# Nanobody mutations against a Myxococcaceae DUF2625 domain-containing protein

Target sequence: MRSLEALLETEDPAWPLVREWLGSASNPVEVLPRDEAATGEVLHQLQVTTRSPLGAVAYETGGLLVDGGWLRILGGAGPRMRGNLATWNALGPHPAVASTRGVLLVAHDVVGGFFALDGGALGEGRGGAFYFAPDTLRWEDLGRGYSDLLAFFLGGDLAGFYSAYRAAGWSEAASRLSPDEGFSLHPPLWTAEGKDLTRVSRRPVPMTELLALQLDLARQFDGDES

Starting nanobody, numbered sequentially along the chain: QVQLQESGGGLVQAGGSLRLSCAASGRTDSIFAMGWFRKAPGKEREFVAAINLSDGSTYYADSVKGRFAFSRDNAKNTVYLQMNSLKPEDTAVYYCVASPFLGKNPRVLERGAYWGQGTQVTVSS

This is the structural model for those sequences.
């Protein structure tokens, strides 16, 4: 494993570029404070340099809340969001998940969507971005990398992206969640009944329970050959 | 913030050809792919074709492979769908899409996509 000093040592850190993107963001974004005592620990566990936008977010932030907290970009350690790039990826002493299974989770949303970079379990293992869609229970290859995904979060059309998953009042309800919570939806979005969002109820749950449930359901629906 | 203008639809006899156009305007700097979907009465909307604007790669639904050809004008943010050997089954409203995403499953085009108004293609026997 490379030392933290080696991971931080670069003439070309990405944080200034990420800050430029944040300053020009067309979507509302809140940069969560990092835990100054623990900020290097997540970067060291992750083993990425600060030359990358991923490393910059991991080191310089305790995560990012986008669109009033609807979308949460995982960062380093911080007091506002317990889940981070280490805990969500089974790194360090307090993992949120048992294993990552060849992906790197990088963001989640309140309706149970997850964004990941592919380490080989989803595609060719080239770090491409995938979205676990709560309305299909499938990982969808987005065809882009982390930097493009981050730029989309900050400047892209999130209202359009979530148009099928967000009814009136849901943004306000989402703003009251902890960044570590999402909605258990009844009926679920992947059902015919769940397509009428005016009839879908929401209950706050930990994102860890939501991921576990949805991955289990995805296995059941694909697992008629098992 | 992105506007799509389709043209080129119409009525054609079976075996004939049409060329659809879709011009993108507005904030096009985030568009990674463009494509076409179609909706026939009584059917769900289906993928027809896509182009990756970064590398020019094209993708086609099996039902149109070998008959339809996608191309673009690099200078105009305009894409074209040449439709040859048209069949009555190709009758539909054709929608242009512009998307920040394109993966191995072309349904990903629909994520965060901008849509045109649609253009009717009618293939008579």
């Amino acid at each position: 494993m490379r030392s933290l000093e080696a991971l931080l040592e670069t003439e070309d850190p990405a944080w200034p570029l990420v800050r430029e993107w944040l300053g020009s963001a067309s979507n509302p974004v809140e940069v969560l404070p990092r835990d100054e005592a623990a900020t290097g620990e997540v970067l060291h566990q992750l083993q990425v340099t600060t030359r990358s936008p991923l490393g910059a977010v991991a080191y310089e932030t305790g995560g990012l809340l986008v669109d009033g907290g609807w979308l949460r970009i995982l960062g380093g350690a911080g007091p506002r969001m317990r889940g981070n790039l280490a805990t969500w990826n089974a790194l360090g002493p307090h993992p949120a998940v048992a294993s990552t299974r060849g992906v790197l989770l990088v963001a989640h949303d309140v309706v149970g969507g997850f964004f990941a970079l592919d380490g080989g379990a989803l595609g060719e293992g080239r770090g491409g971005a995938f979205y676990f869609a709560p309305d299909t229970l499938r990982w969808e290859d987005l065809g882009r990398g982390y930097s493009d995904l981050l730029a989309f979060f900050l400047g892209g059309d999130l209202a359009g992206f979530y148009s099928a998953y967000r009814a009136a009042g849901w943004s306000e309800a989402a703003s009251r969640l902890s960044p570590d919570e999402g909605f258990s939806l009844h009926p679920p979005l992947w059902t015919a009944e769940g397509k009428d969002l005016t009839r879908v109820s929401r209950r706050p749950v930990p994102m860890t329970e939501l991921l576990a449930l949805q991955l289990d359901l995805a296995r059941q629906f694909d697992g008629d050959e098992s | 913030q992105v506007q799509l203008q389709e043209s080129g639809g119409g009525l054609v006899q079976a075996g004939g050809s049409l060329r659809l156009s879709c011009a993108a305007s507005g904030r096009t700097d985030s568009i990674f792919a463009m494509g076409w979907f179609r909706k026939a009465p009584g059917k769900e909307r289906e993928f027809v074709a896509a182009i990756n604007l970064s590398d020019g790669s094209t993708y086609y639904a099996d039902s149109v492979k070998g008959r339809f050809a996608f191309s673009r004008d690099n200078a105009k943010n305009t894409v074209y769908l040449q439709m040859n050997s048209l069949k009555p089954e190709d009758t539909a409203v054709y929608y242009c899409v512009a998307s920040p995403f394109l993966g191995k499953n072309p349904r990903v085009l629909e994520r965060g996509a901008y849509w045109g108004q649609g253009t009717q293609v009618t293939v008579s026997s």

All structures and binding effects here are computed, and none has been measured.

## 1. L102→G and K104→A

With L102→G and K104→A in CDR3, predicted binding falls below that of the starting design, which remains the working design.

The backbone hydrogen bond from position 102 to target L142 survives, while alanine gives up the light contact K104 had with target E124 and D141. Nearby, binder R107 forms salt bridges with target D135 and E140, and binder R111 loses its bridge to D135. A floppier loop or the loss of a positive charge beside acidic residues could explain the drop.

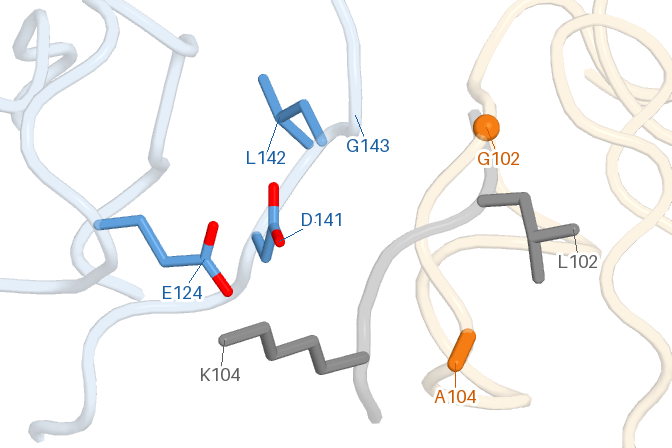
L102→G and K104→A near target E124, D141, L142 and G143, with old side chains gray, new ones orange and target residues blue. Throughout, dashed lines are the polar contacts of just the one model drawn; only those that persist from model to model count as bonds in the text.

## 2. V108→K and R111→V

V108→K with R111→V, both in CDR3, probably impairs binding severely, so neither is kept.

The variant cannot be placed reliably on the target. In the working design, V108 rests against target E140, D141 and L142. Binder R111 forms salt bridges with target D135 and E140, lies against F161 and hydrogen-bonds to Y165. Valine has neither the reach nor the charge for that job, though the lysine may also contribute to the loss.

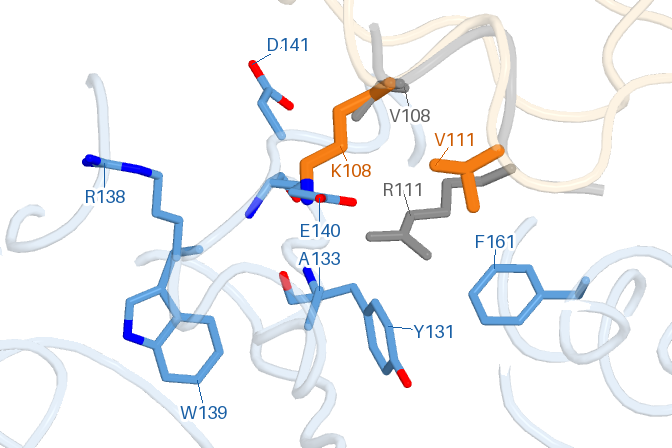
R111→V and V108→K laid onto the earlier pose, near target Y131, E140, D141 and F161.

## 3. F101→I and R111→Y

Next comes F101→I with R111→Y, and predicted binding is far weaker than the working design's. Both are dropped.

Again, no trustworthy pose emerges. F101, in CDR3, normally sits among target L142, R144, F152 and F161, where a smaller, branched isoleucine may fit poorly. Tyrosine at 111 cannot form salt bridges. Both variants lacking R111 fare badly, which suggests it matters, but each carries a second mutation.

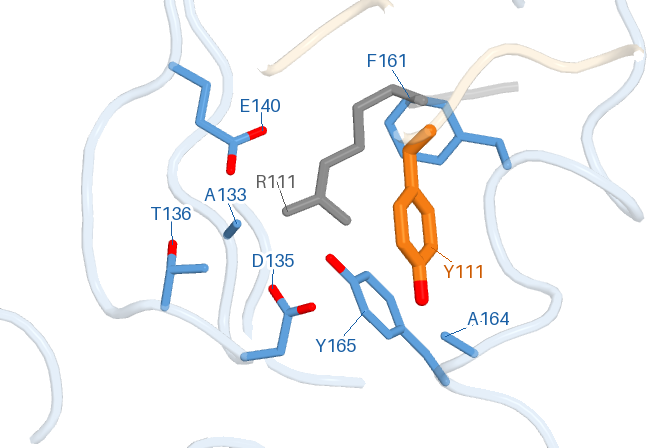
R111→Y laid onto the earlier pose, near target D135, E140, F161 and Y165.

## 4. S30→Y and F32→Y

S30→Y and F32→Y in CDR1 are expected to strengthen the complex, and this variant becomes the working design.

S30 had no lasting contact, whereas Y30 lies across target A151, F152, G155 and G156. Glycines leave the backbone exposed, offering a good surface for a flat ring. Y32 keeps the contact F32 had with target R144 and adds a hydrogen bond to the G143 backbone. Binder R27 and Y114 also gain hydrogen bonds, to target S26 and D157 respectively. Either tyrosine, or both, could account for the gain.

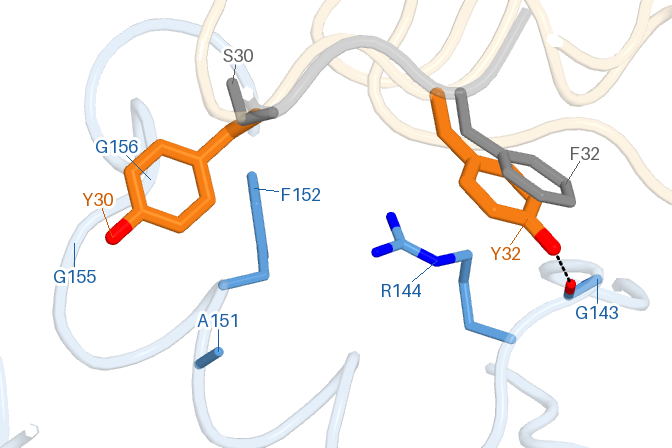
S30→Y and F32→Y beside target G143, R144, A151, F152, G155 and G156.

## 5. Y32→E and V108→G

The Y32→E, V108→G variant should bind less tightly than the working design, and it is set aside.

E32 forms a salt bridge with target R144 but loses the hydrogen bond to G143, and G108 gives up valine's contact with target L142. Binder S54 gains a hydrogen bond to R144, while binder P100 and F101 both lose their hold on it. The new charge pair apparently does not pay for what is lost.

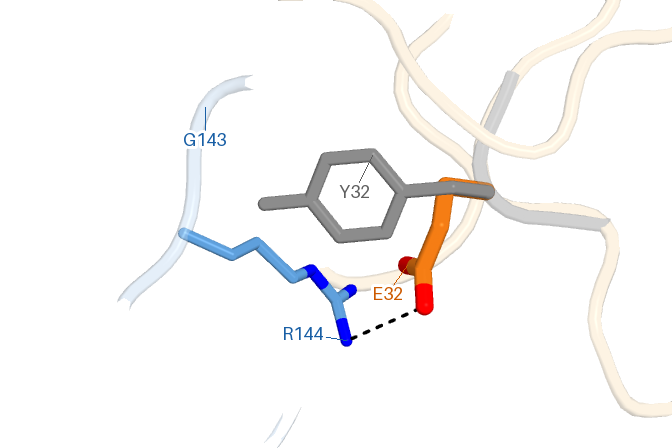
Y32→E beside target G143 and R144.

## 6. Y32→L and R107→S

With Y32→L in CDR1 and R107→S in CDR3, modelled binding holds about steady. The working design stays as it is.

L32 touches target G143 but lacks tyrosine's hydrogen bond and its contact with R144. Neither arginine nor serine at 107 engages the target consistently here. The backbone of binder Y30 gains a hydrogen bond to target R144, while binder L102 loses its bond to L142. These changes may cancel, and position 32 does not seem to require a ring.

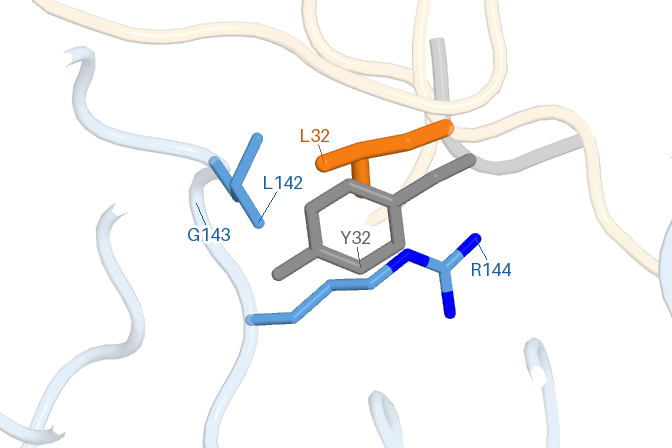
Y32→L beside target L142, G143 and R144.

## 7. R27→S and G112→T

R27→S in CDR1 with G112→T in CDR3 probably impairs binding, so the pair is not carried forward.

S27 loses arginine's hydrogen bonds to target S26 and the G155 backbone. G112 only grazed target G160 and F161, while threonine presses against F152 and F161. The pose shifts: binder F101 reaches target D148 and L149, but binder Y30 leaves F152, G155 and G156. Extra bulk at 112 may push the nanobody out of place, although losing R27 could also loosen CDR1.

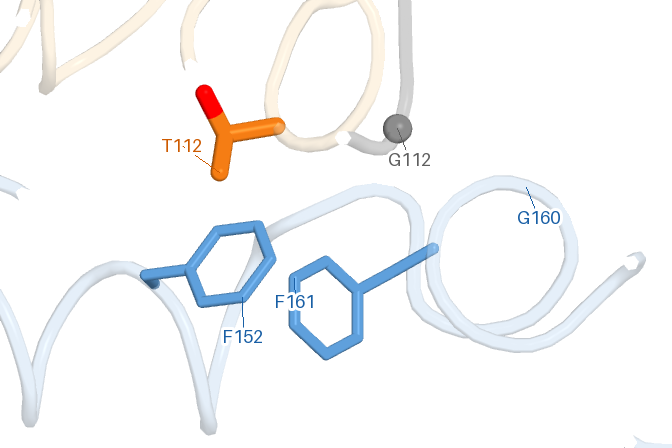
G112→T beside target F152, G160 and F161.

## 8. Y32→T and K104→D

For Y32→T with K104→D, computed binding is much weaker than that of the working design. Neither mutation is kept.

No dependable pose is available, so any explanation rests on the old contacts. Threonine is probably too short to cover target G143 and R144 as Y32 does. K104 hydrogen-bonds through its backbone to target D141, and aspartate would put a negative charge beside that acidic residue. Repulsion is plausible but unproven.

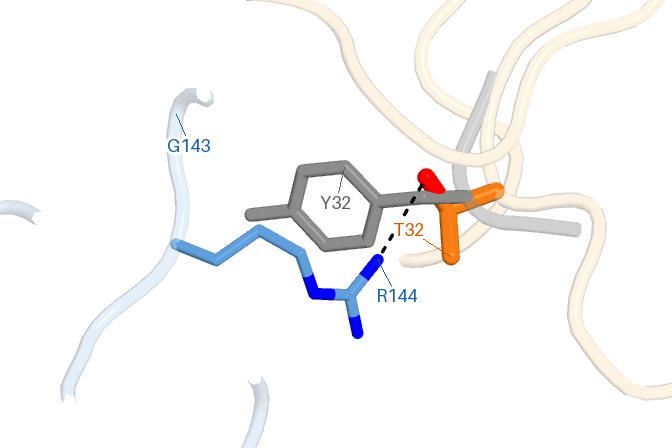
Y32→T beside target G143 and R144.

## 9. R107→S and V108→G

R107→S together with V108→G is expected to strengthen the complex, making this the new working design.

R107 had no persistent contact, and V108 leaned on target L142. Now S107 hydrogen-bonds to the backbone of target D141, and G108 pairs with D141 backbone to backbone. Binder R111 adds contact with target Y131, though binder R27 and Y32 lose hydrogen bonds and F101 slips off target R144.

Each mutation appeared earlier with a different partner and brought no gain. Together, the two small residues may let CDR3 settle closer to the target strand.

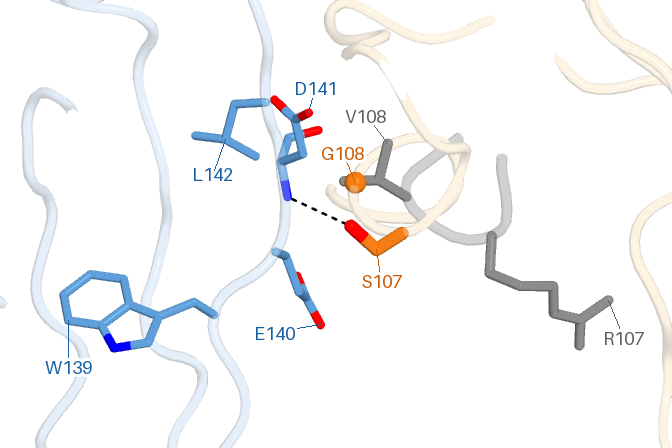
V108→G and R107→S beside target W139, E140, D141 and L142.

## 10. L102→N and S107→R

The L102→N, S107→R variant should bind far less tightly than the working design, and it is discarded.

N102 keeps the backbone bond to target L142 and adds a hydrogen bond to D141. R107 rests against target E140 but lacks serine's bond to the D141 backbone, and binder G108 loses its pairing there too. Binder Y30 also lets go of target F152, and Y114 of D157. The long arginine may disturb the close approach of the loop, though asparagine's share of the loss is unknown.

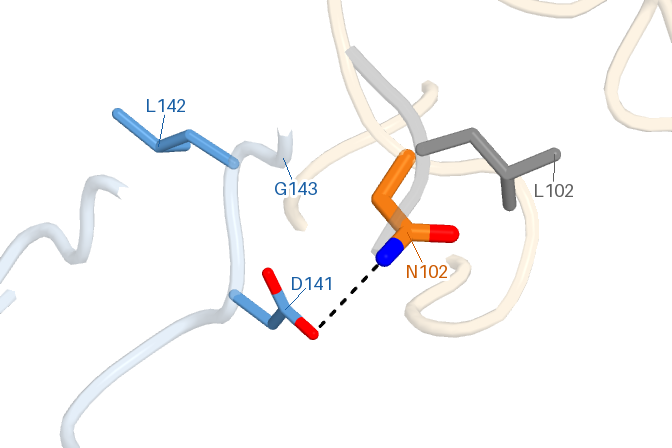
L102→N beside target D141, L142 and G143.

## 11. Y30→F and G112→M

With Y30→F and G112→M, predicted binding deteriorates sharply, leaving the working design unchanged.

F30 covers much the same patch as tyrosine. M112 reaches target F152, D157, G160 and F161, where glycine hardly made contact. Despite some gains elsewhere, binder S107 and G108 both lose their hydrogen bonds to target D141. As with threonine, I suspect that a side chain at 112 props CDR3 out of position, though neither substitution is tested alone.

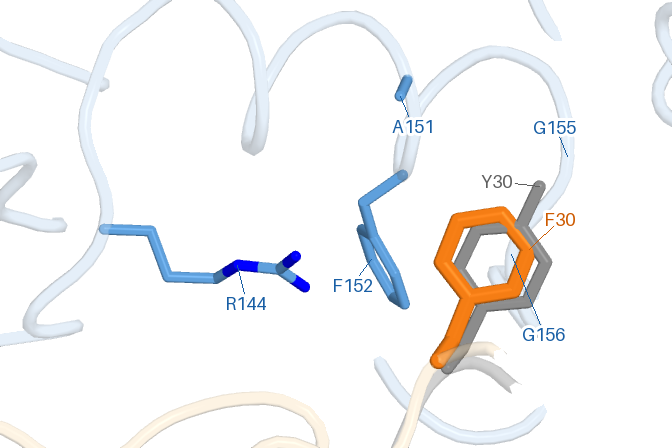
Y30→F beside target R144, A151, F152, G155 and G156.

## 12. Y30→D and S107→D

Y30→D with S107→D probably weakens binding, and both are left behind.

Y30 covered target F152, G155 and G156, but D30 only brushes G155. D107 keeps the hydrogen bond to the target D141 backbone and touches E140, while binder G108 loses its bond to D141. Uncovering the patch under position 30 and adding negative charge to an acidic neighborhood are both likely costs.

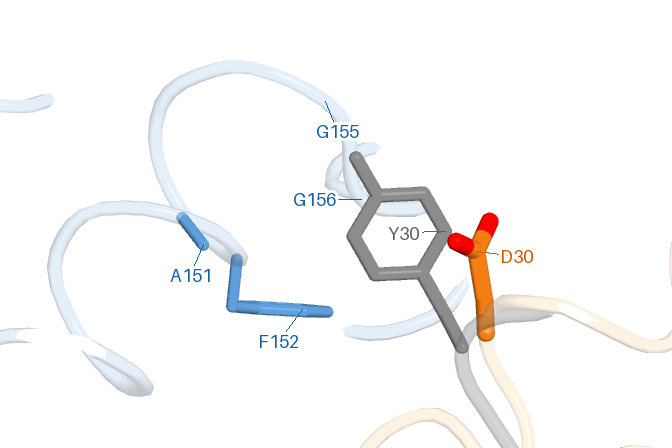
Y30→D beside target A151, F152, G155 and G156.

## 13. Y30→W and Y32→L

Here the mutations are Y30→W and Y32→L, and predicted binding is stronger than the working design's. Both are carried forward.

W30 spans target A151, F152, G155 and G156, hydrogen-bonds to the G155 backbone, and bonds to R144 through its own backbone. Tryptophan's broad ring and NH group suit a patch of exposed backbone. L32 only skims target L142, G143 and R144, where Y32 lay against R144. Binder F101 regains contact with R144, while G108 loses its bond to target D141, so that bond seems dispensable. The contacts point toward tryptophan, but leucine may help by making room.

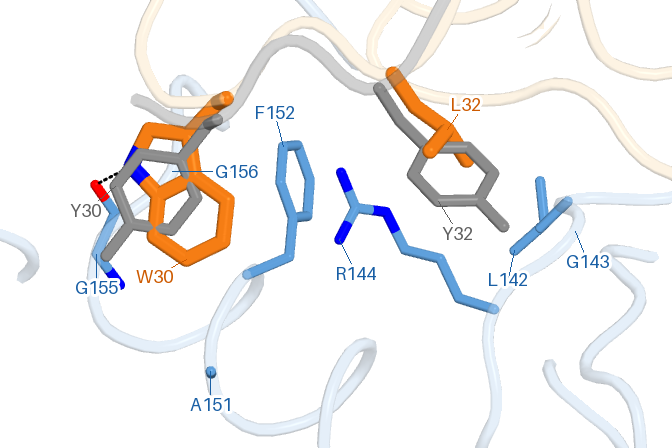
Y30→W and Y32→L beside target L142, G143, R144, A151, F152, G155 and G156.

## 14. L102→P and G108→A

L102→P and G108→A are expected to weaken the complex greatly, so neither is adopted.

P102 touches target G143 but loses the backbone hydrogen bond to L142. Proline has no amide hydrogen and restricts the backbone, which could explain this. A108, like glycine, sits only loosely against target E140 and D141. Binder W30 and K104 also lose their backbone bonds to target R144 and D141 respectively. Proline is the likelier cause, though alanine cannot be excluded.

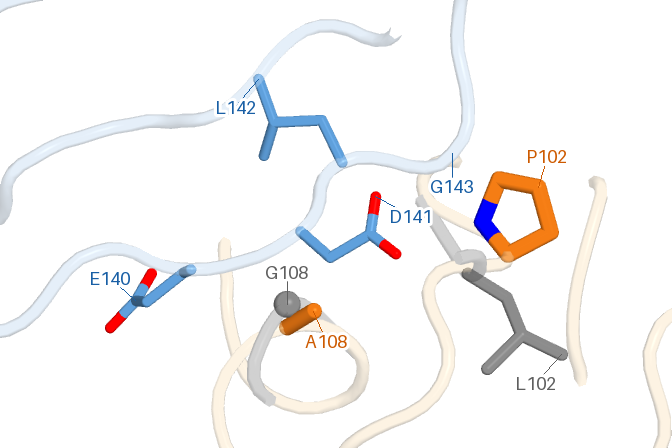
L102→P and G108→A beside target E140, D141, L142 and G143.

## The resulting design and what the target favors

Variant 13 is the best overall, with a confidently modelled interface and far stronger predicted binding than the start. It carries S30→W, F32→L, R107→S and V108→G.

Final sequence: QVQLQESGGGLVQAGGSLRLSCAASGRTDWILAMGWFRKAPGKEREFVAAINLSDGSTYYADSVKGRFAFSRDNAKNTVYLQMNSLKPEDTAVYYCVASPFLGKNPSGLERGAYWGQGTQVTVSS

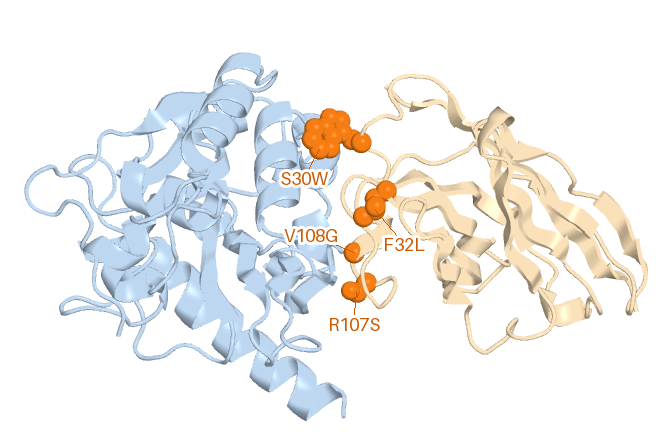
The whole final complex, with the target pale blue, the nanobody pale orange and side chains that differ from the start as orange spheres.

Mutations always come in pairs here, so preferences at single positions are inferences. In CDR1, the predictions favor a large aromatic at binder position 30, with tryptophan covering target A151, F152, G155 and G156 in the best design. Position 32 accommodates tyrosine or leucine.

In CDR3, they favor keeping P100 and F101 against target R144 and F152, with L102 pairing its backbone with target L142. The modelled interface also uses positive charge: binder K104 forms a salt bridge with target E124, despite lying near target R126, and binder R111 bridges target D135 and E140 while resting on Y131 and F161. Small residues together at 107 and 108 suit the target strand around D141, and binder Y114 supplies a hydrogen bond to target D157.

The predictions argue against replacing R111 or L102, particularly the latter with proline, and against adding bulk at 112. They also disfavor the variants with acidic residues at binder positions 30, 32, 104 or 107, even when a new salt bridge forms.